Side-chain edits in a minibinder against an AraC family transcriptional regulator

The target was an AraC family transcriptional regulator from Chloroflexota, possibly a single domain of it.

Target sequence: MEPRIESKHAFTVAGKLYHGNNENQEVAQLWGGAGSWMEQIQAIAEPEAAYGVMGNIDMDSGVFDYLAGLAVVEDAPTPEGLDRWSIPAQTYAVFTCTLPTLMQAFHSAYETWLPQSGYRRAGGPEFELYGPAFDPNDPGSQMEIWIPVQAG

Starting binder sequence: MSLWEMLVAAITLRQIYRIKYENGIPKDDPELSVMLDEIIEKEYTAEDMYEVFQEFLKKLKRRR

The predicted pose of the binder on its target:
């Protein structure tokens, strides 16, 4: 599985944040409730794509942050009860996949491509991108994973 | 399995790879490589992946 390398300007995602270890599949619950939080931010959002942003992993406990959200205008206020995550400008390895192949995409990225690529993982969050072609009811619809990388 | 269950299982696998990578654990590690190969081959459910993740953390902590 060959990624493309893409630089992305800093951007902000707003939506619902989960902090924990996903013991009760809480990340799926964020997406299951997406109709509510998407409606709350539609006026400030770029609605053509949704993001699942993951980072701040505690390497001992496996506790992490995950934000299900939309990209928003940087200066717009975030509605009460929602959270935001400002993602720095970064270079990414971008892998195209589907939900049924998402596990294989992470495996390929970390175990096959990254060790042989001449890149290493950069700091910062990684994310799934659910673009206009994505349909959560169509297992063949395309999505992407974006992994921050740097030379070396 | 629903598409949301596929997402949850994949996110759990991502956690394992992230922690493995950040701890500098080599690709051919004799204990963890076998575990990861089994995960990919068996198509574990979201619930099974949480249990696998807890086992991974226990193995990692024993190395410290």

All structures were computed rather than measured, so every effect on binding is a prediction.

1. The A9K variant was predicted to bind better than the starting design. In the binder's first helix, Ala9 had only grazed the target's Met103, whereas lysine rested against it. The gain may have come from lysine's long hydrocarbon stem covering the methionine. This variant became the running best.

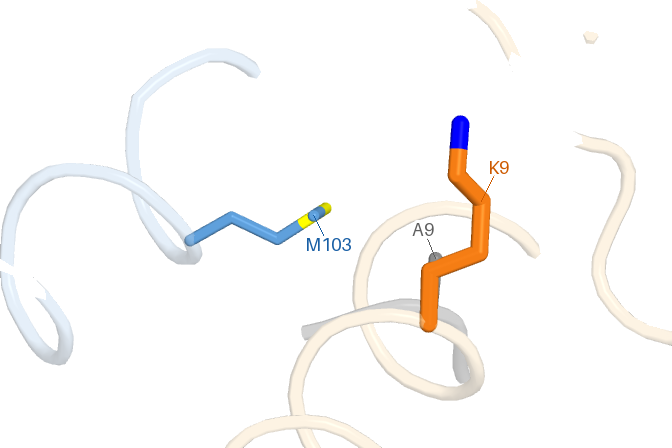
A9K beside the target's Met103, with the old side chain in gray, the new one in orange and target residues in blue. Dashes in these pictures mark polar contacts in a single prediction; the text follows the consensus of the predictions, so the two can differ.

2. Y50F, in the third helix, left predicted binding essentially unchanged and was not kept. Phenylalanine preserved the tyrosine's contacts with the target's Asn21 and Glu23 but lost its hydrogen bond to Asn21, which therefore seemed to contribute little.

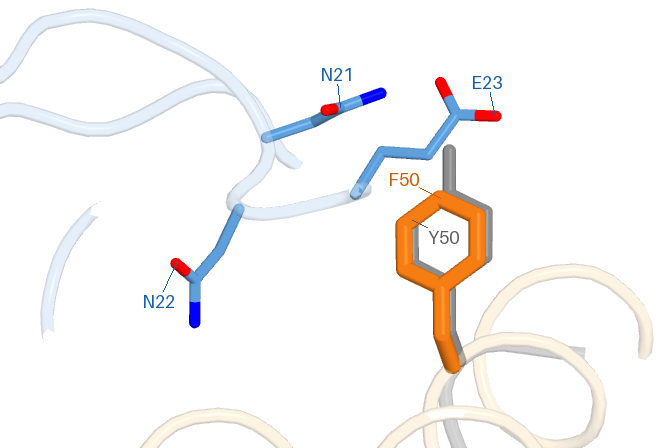
Y50F with the target's Asn21, Asn22 and Glu23.

3. With Q15L, the binder was predicted to bind more weakly than the running best. Gln15, in the first helix, had touched the target's Phe64 and hydrogen-bonded to the backbone of Gly62. Leucine reached Met54 and Ile57 as well as Phe64, but this nonpolar contact apparently could not repay the lost bond.

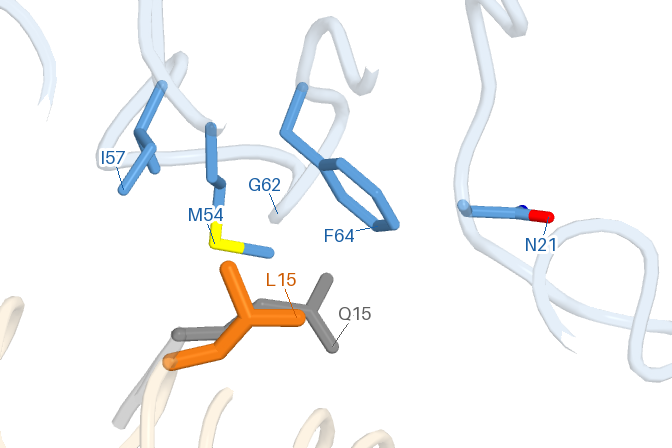
Q15L among the target's Asn21, Met54, Ile57, Gly62 and Phe64.

4. L13F made no appreciable difference to predicted binding and was set aside. Both side chains lay against the target's Met103 from the first helix. The larger ring found no new partner, and the binder's Lys9 lost its own contact with that methionine.

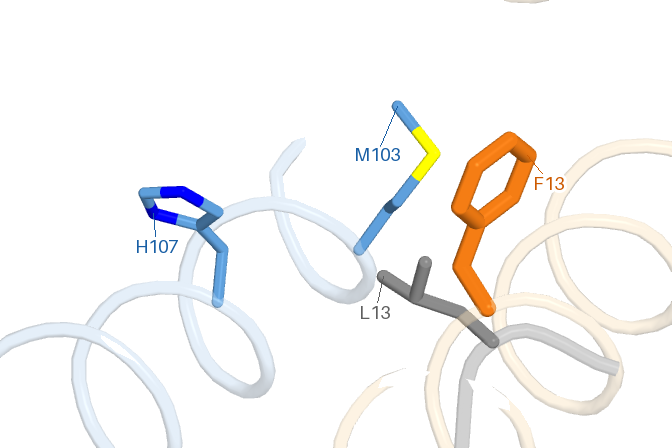
L13F near the target's Met103 and His107.

5. The M49L variant was predicted to bind worse. Met49 had extended from the third helix to the target's Met103, while leucine made no consistent contact with the target. The shorter, branched side chain probably lacked the necessary reach, so methionine stayed.

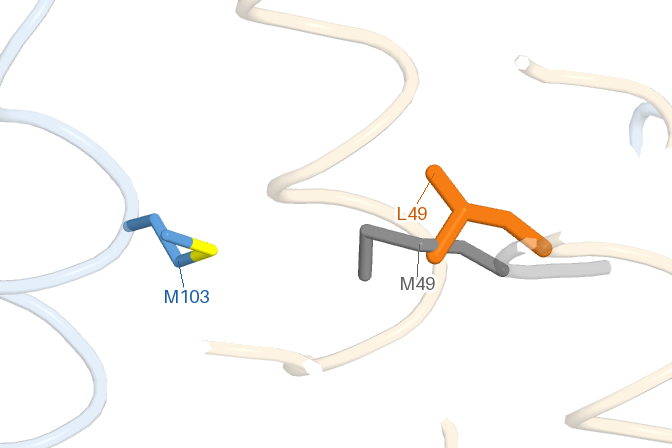
M49L and the target's Met103.

6. Y50K was also predicted to bind more weakly than the running best. The tyrosine's contacts with the target's Asn21 were lost, and lysine only brushed Glu23, forming no salt bridge despite their opposite charges. Lysine may have suited this site poorly, although the contacts did not establish why.

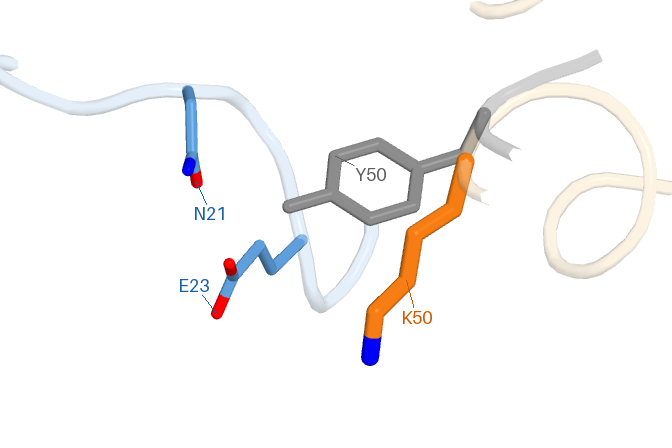
Y50K with the target's Asn21 and Glu23.

7. After M6I, the binder was predicted to bind about as well as before, and the edit was dropped. Early in the first helix, isoleucine met the target's Leu99 and Pro100 just as methionine had. This nonpolar patch seemed to accept either shape.

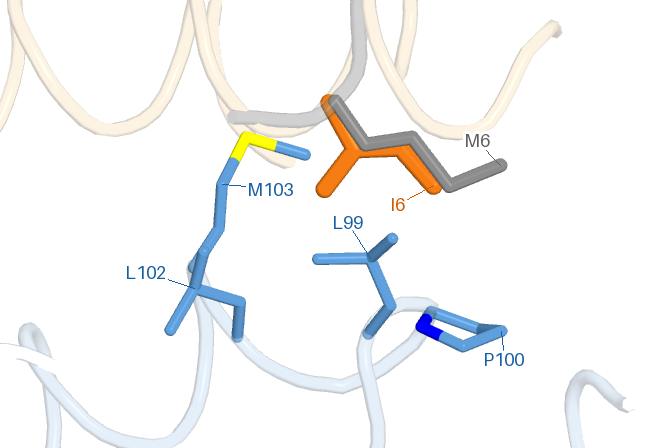
M6I beside the target's Leu99, Pro100, Leu102 and Met103.

8. K27P yielded a variant predicted to bind more tightly. From the loop after the binder's first helix, Lys27 had made only glancing contact with the target's Glu111, whereas proline settled against both Glu111 and Pro115. Its compact ring may have fitted better and stiffened the loop. The running best now carried A9K+K27P.

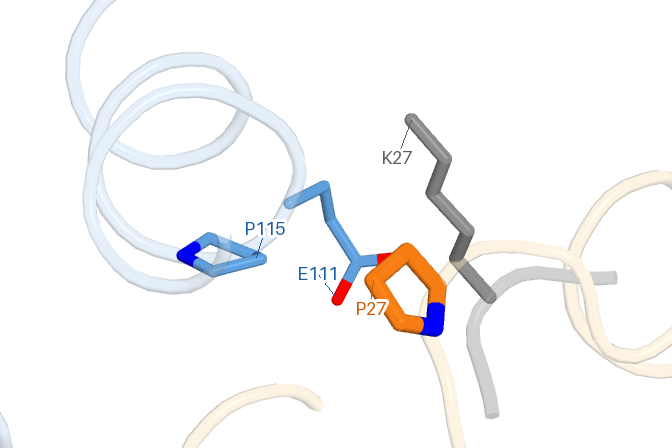
K27P next to the target's Glu111 and Pro115.

9. The R18K variant was predicted to bind worse than this new running best. Arg18, in the first helix, had touched the target's Ile57, Tyr110 and Arg121. Lysine lost Tyr110 while still placing a positive charge near Arg121. Arginine's broad, flat guanidinium group probably filled the site better, even beside a like charge.

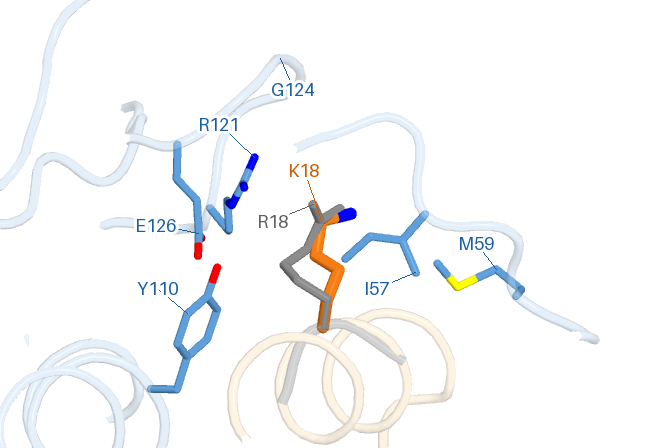
R18K among the target's Ile57, Met59, Tyr110, Arg121, Gly124 and Glu126.

10. With L36F, the binder was predicted to bind better. Leu36, in the second helix, had scarcely reached the target's Glu111, but phenylalanine lay against Met103, Gln104 and His107. The binder's Ala10 also gained contact with Met103 and Phe106, although its Pro27 parted from Pro115. The aromatic ring plausibly filled space along the target helix, and A9K+K27P+L36F became the running best.

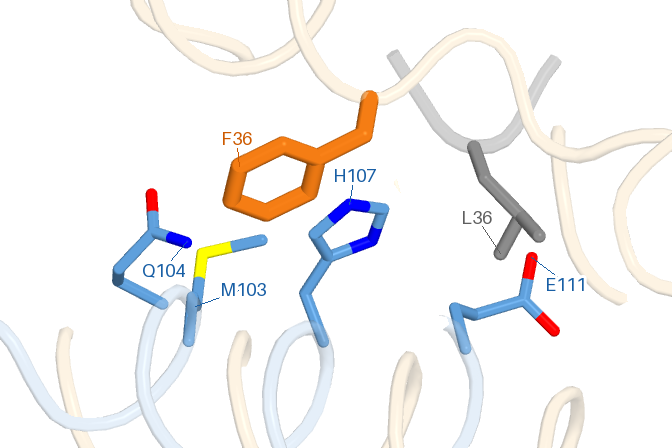
L36F with the target's Met103, Gln104, His107 and Glu111.

11. K61R had no clear effect on predicted binding and was not retained. Lys61, late in the third helix, had no stable partner on the target, while arginine hydrogen-bonded to the backbone of the target's Asp60. Competition from water may have left this peripheral bond with little net value.

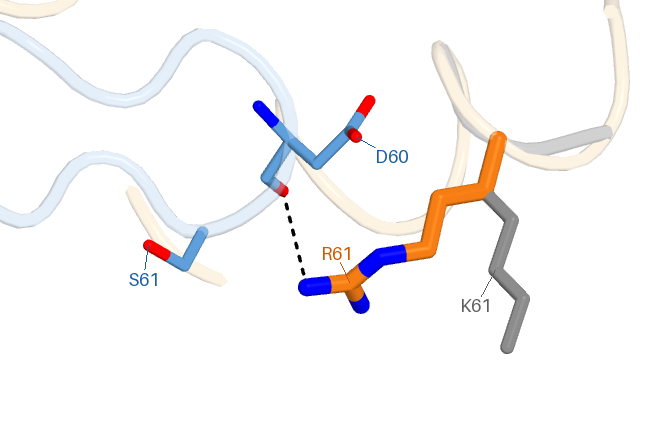
K61R near the target's Asp60 and Ser61.

12. The K20H variant was predicted to bind far more weakly. Lys20, in the first helix, had formed a salt bridge with the target's Glu111. Histidine, shorter and mostly uncharged, held no lasting contact, and the binder's Ala10 and Tyr17 both lost the target's Phe106. The salt bridge may thus have helped seat the whole helix.

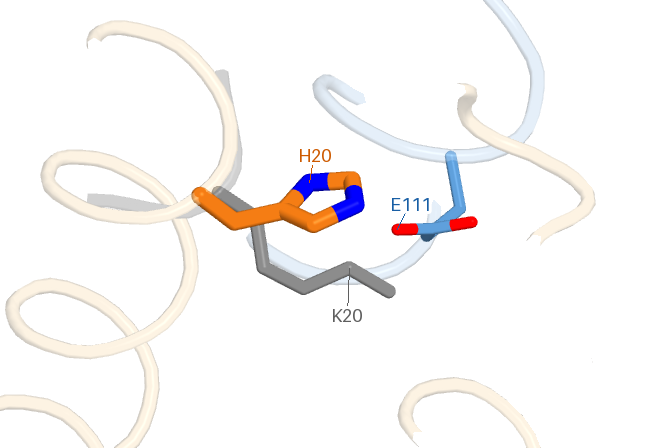
K20H and the target's Glu111.

13. L57S, too, was predicted to bind much worse than the running best. Leu57, in the third helix, had leaned on the target's Ser61, whereas the new serine hardly reached Asp60. Farther away, the binder's Ala10 lost the target's Met103 and Phe106, and its Tyr21 lost Tyr110. The local change seemed too small to explain the drop, so leucine may also have supported the binder's own fold.

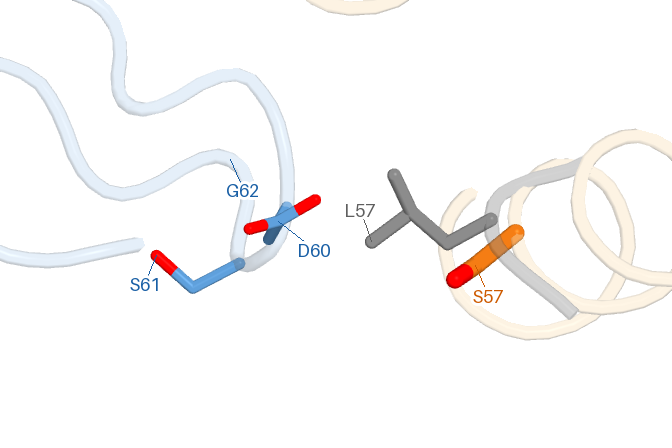
L57S beside the target's Asp60, Ser61 and Gly62.

14. For R64K, predicted binding held roughly level, and arginine was kept. At the binder's C-terminus, either residue formed a salt bridge with the target's Asp60, suggesting that the two positive groups were interchangeable there.

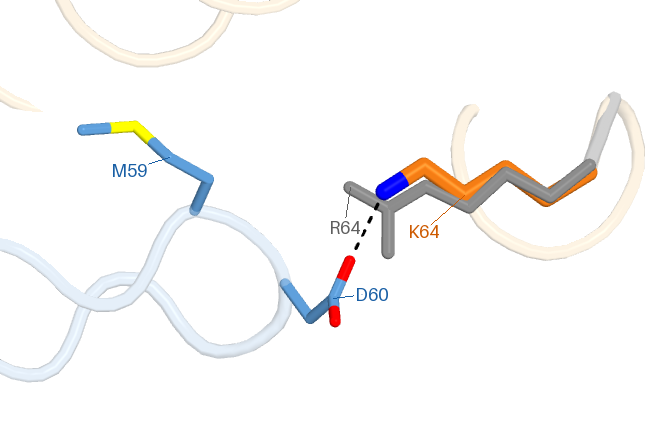
R64K with the target's Met59 and Asp60.

15. The Y21F variant was predicted to bind more weakly. Near the end of the first helix, phenylalanine retained the tyrosine's contacts with the target's Tyr110, Leu114 and Arg121, but not its hydrogen bond to the Arg121 backbone. Since the residues differ only by a hydroxyl group, that bond was the likely cause.

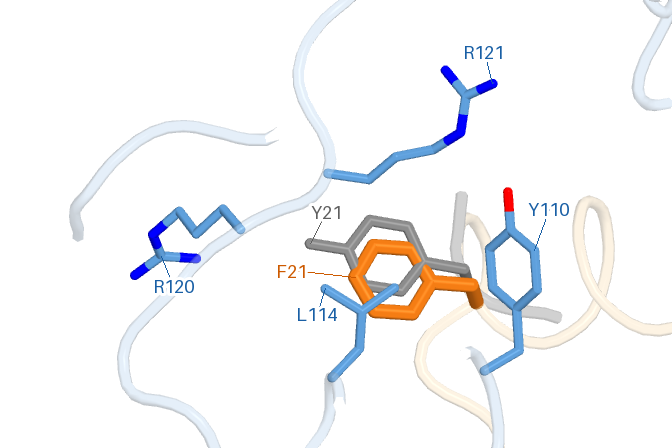
Y21F among the target's Tyr110, Leu114, Arg120 and Arg121.

16. Y50A was predicted to bind about as well as the running best and was not adopted. Alanine gave up the hydrogen bond to the target's Asn21 and the contact with Glu23, and the binder's Leu57 lost touch with Ser61. These contacts appeared dispensable, so the earlier penalty for Y50K, albeit in a different background, more likely reflected lysine itself than the missing ring.

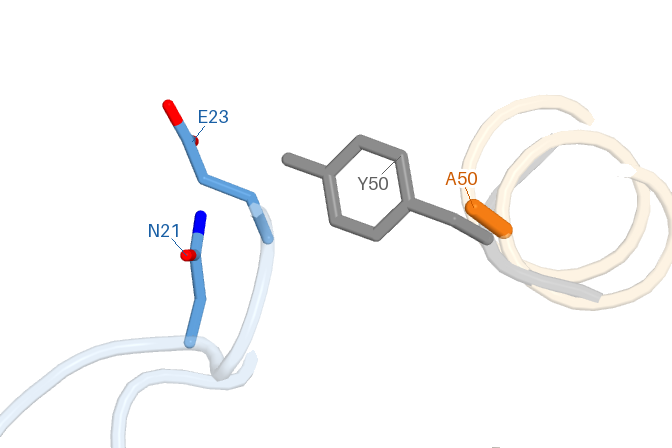
Y50A near the target's Asn21 and Glu23.

The best design overall was A9K+K27P+L36F. It was predicted to bind far better than the starting design, with a confidently modeled interface.

Final binder sequence: MSLWEMLVKAITLRQIYRIKYENGIPPDDPELSVMFDEIIEKEYTAEDMYEVFQEFLKKLKRRR

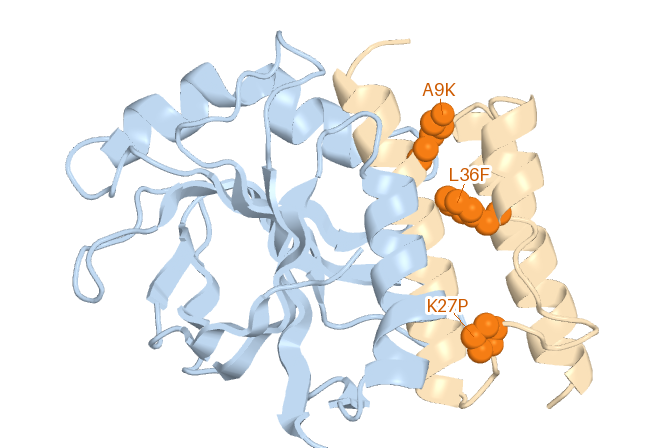
The final complex, with the target in pale blue, the binder in pale orange and the side chains that differ from the start as orange spheres.

The predictions favored a binder whose first helix carried most of the interface, with specific polar partners for the target: lysine at binder position 20 for Glu111, glutamine at 15 for the Gly62 backbone, tyrosine at 21 for the Arg121 backbone, and arginine at 18 against Tyr110. The binder's Arg14 also formed salt bridges with the target's Glu126 and Glu128, its Tyr17 hydrogen-bonded to His107, and its Leu3, Trp4 and Ile11 made nonpolar contacts, though none of these was varied.

Around the target's Met103, the models preferred side chains with enough reach, namely lysine at binder position 9, phenylalanine at 36 and methionine at 49. They also favored proline at 27 and leucine at 57, while positions 6, 13, 61 and 64 tolerated the similar residues tried. Position 50 accepted an aromatic ring or alanine, but not lysine. The changes to avoid, on these predictions, were removing the hydrogen bonds at 15 and 21, shortening the side chains at 18 and 49 and, above all, losing the salt bridge at 20 or placing a small polar residue at 57.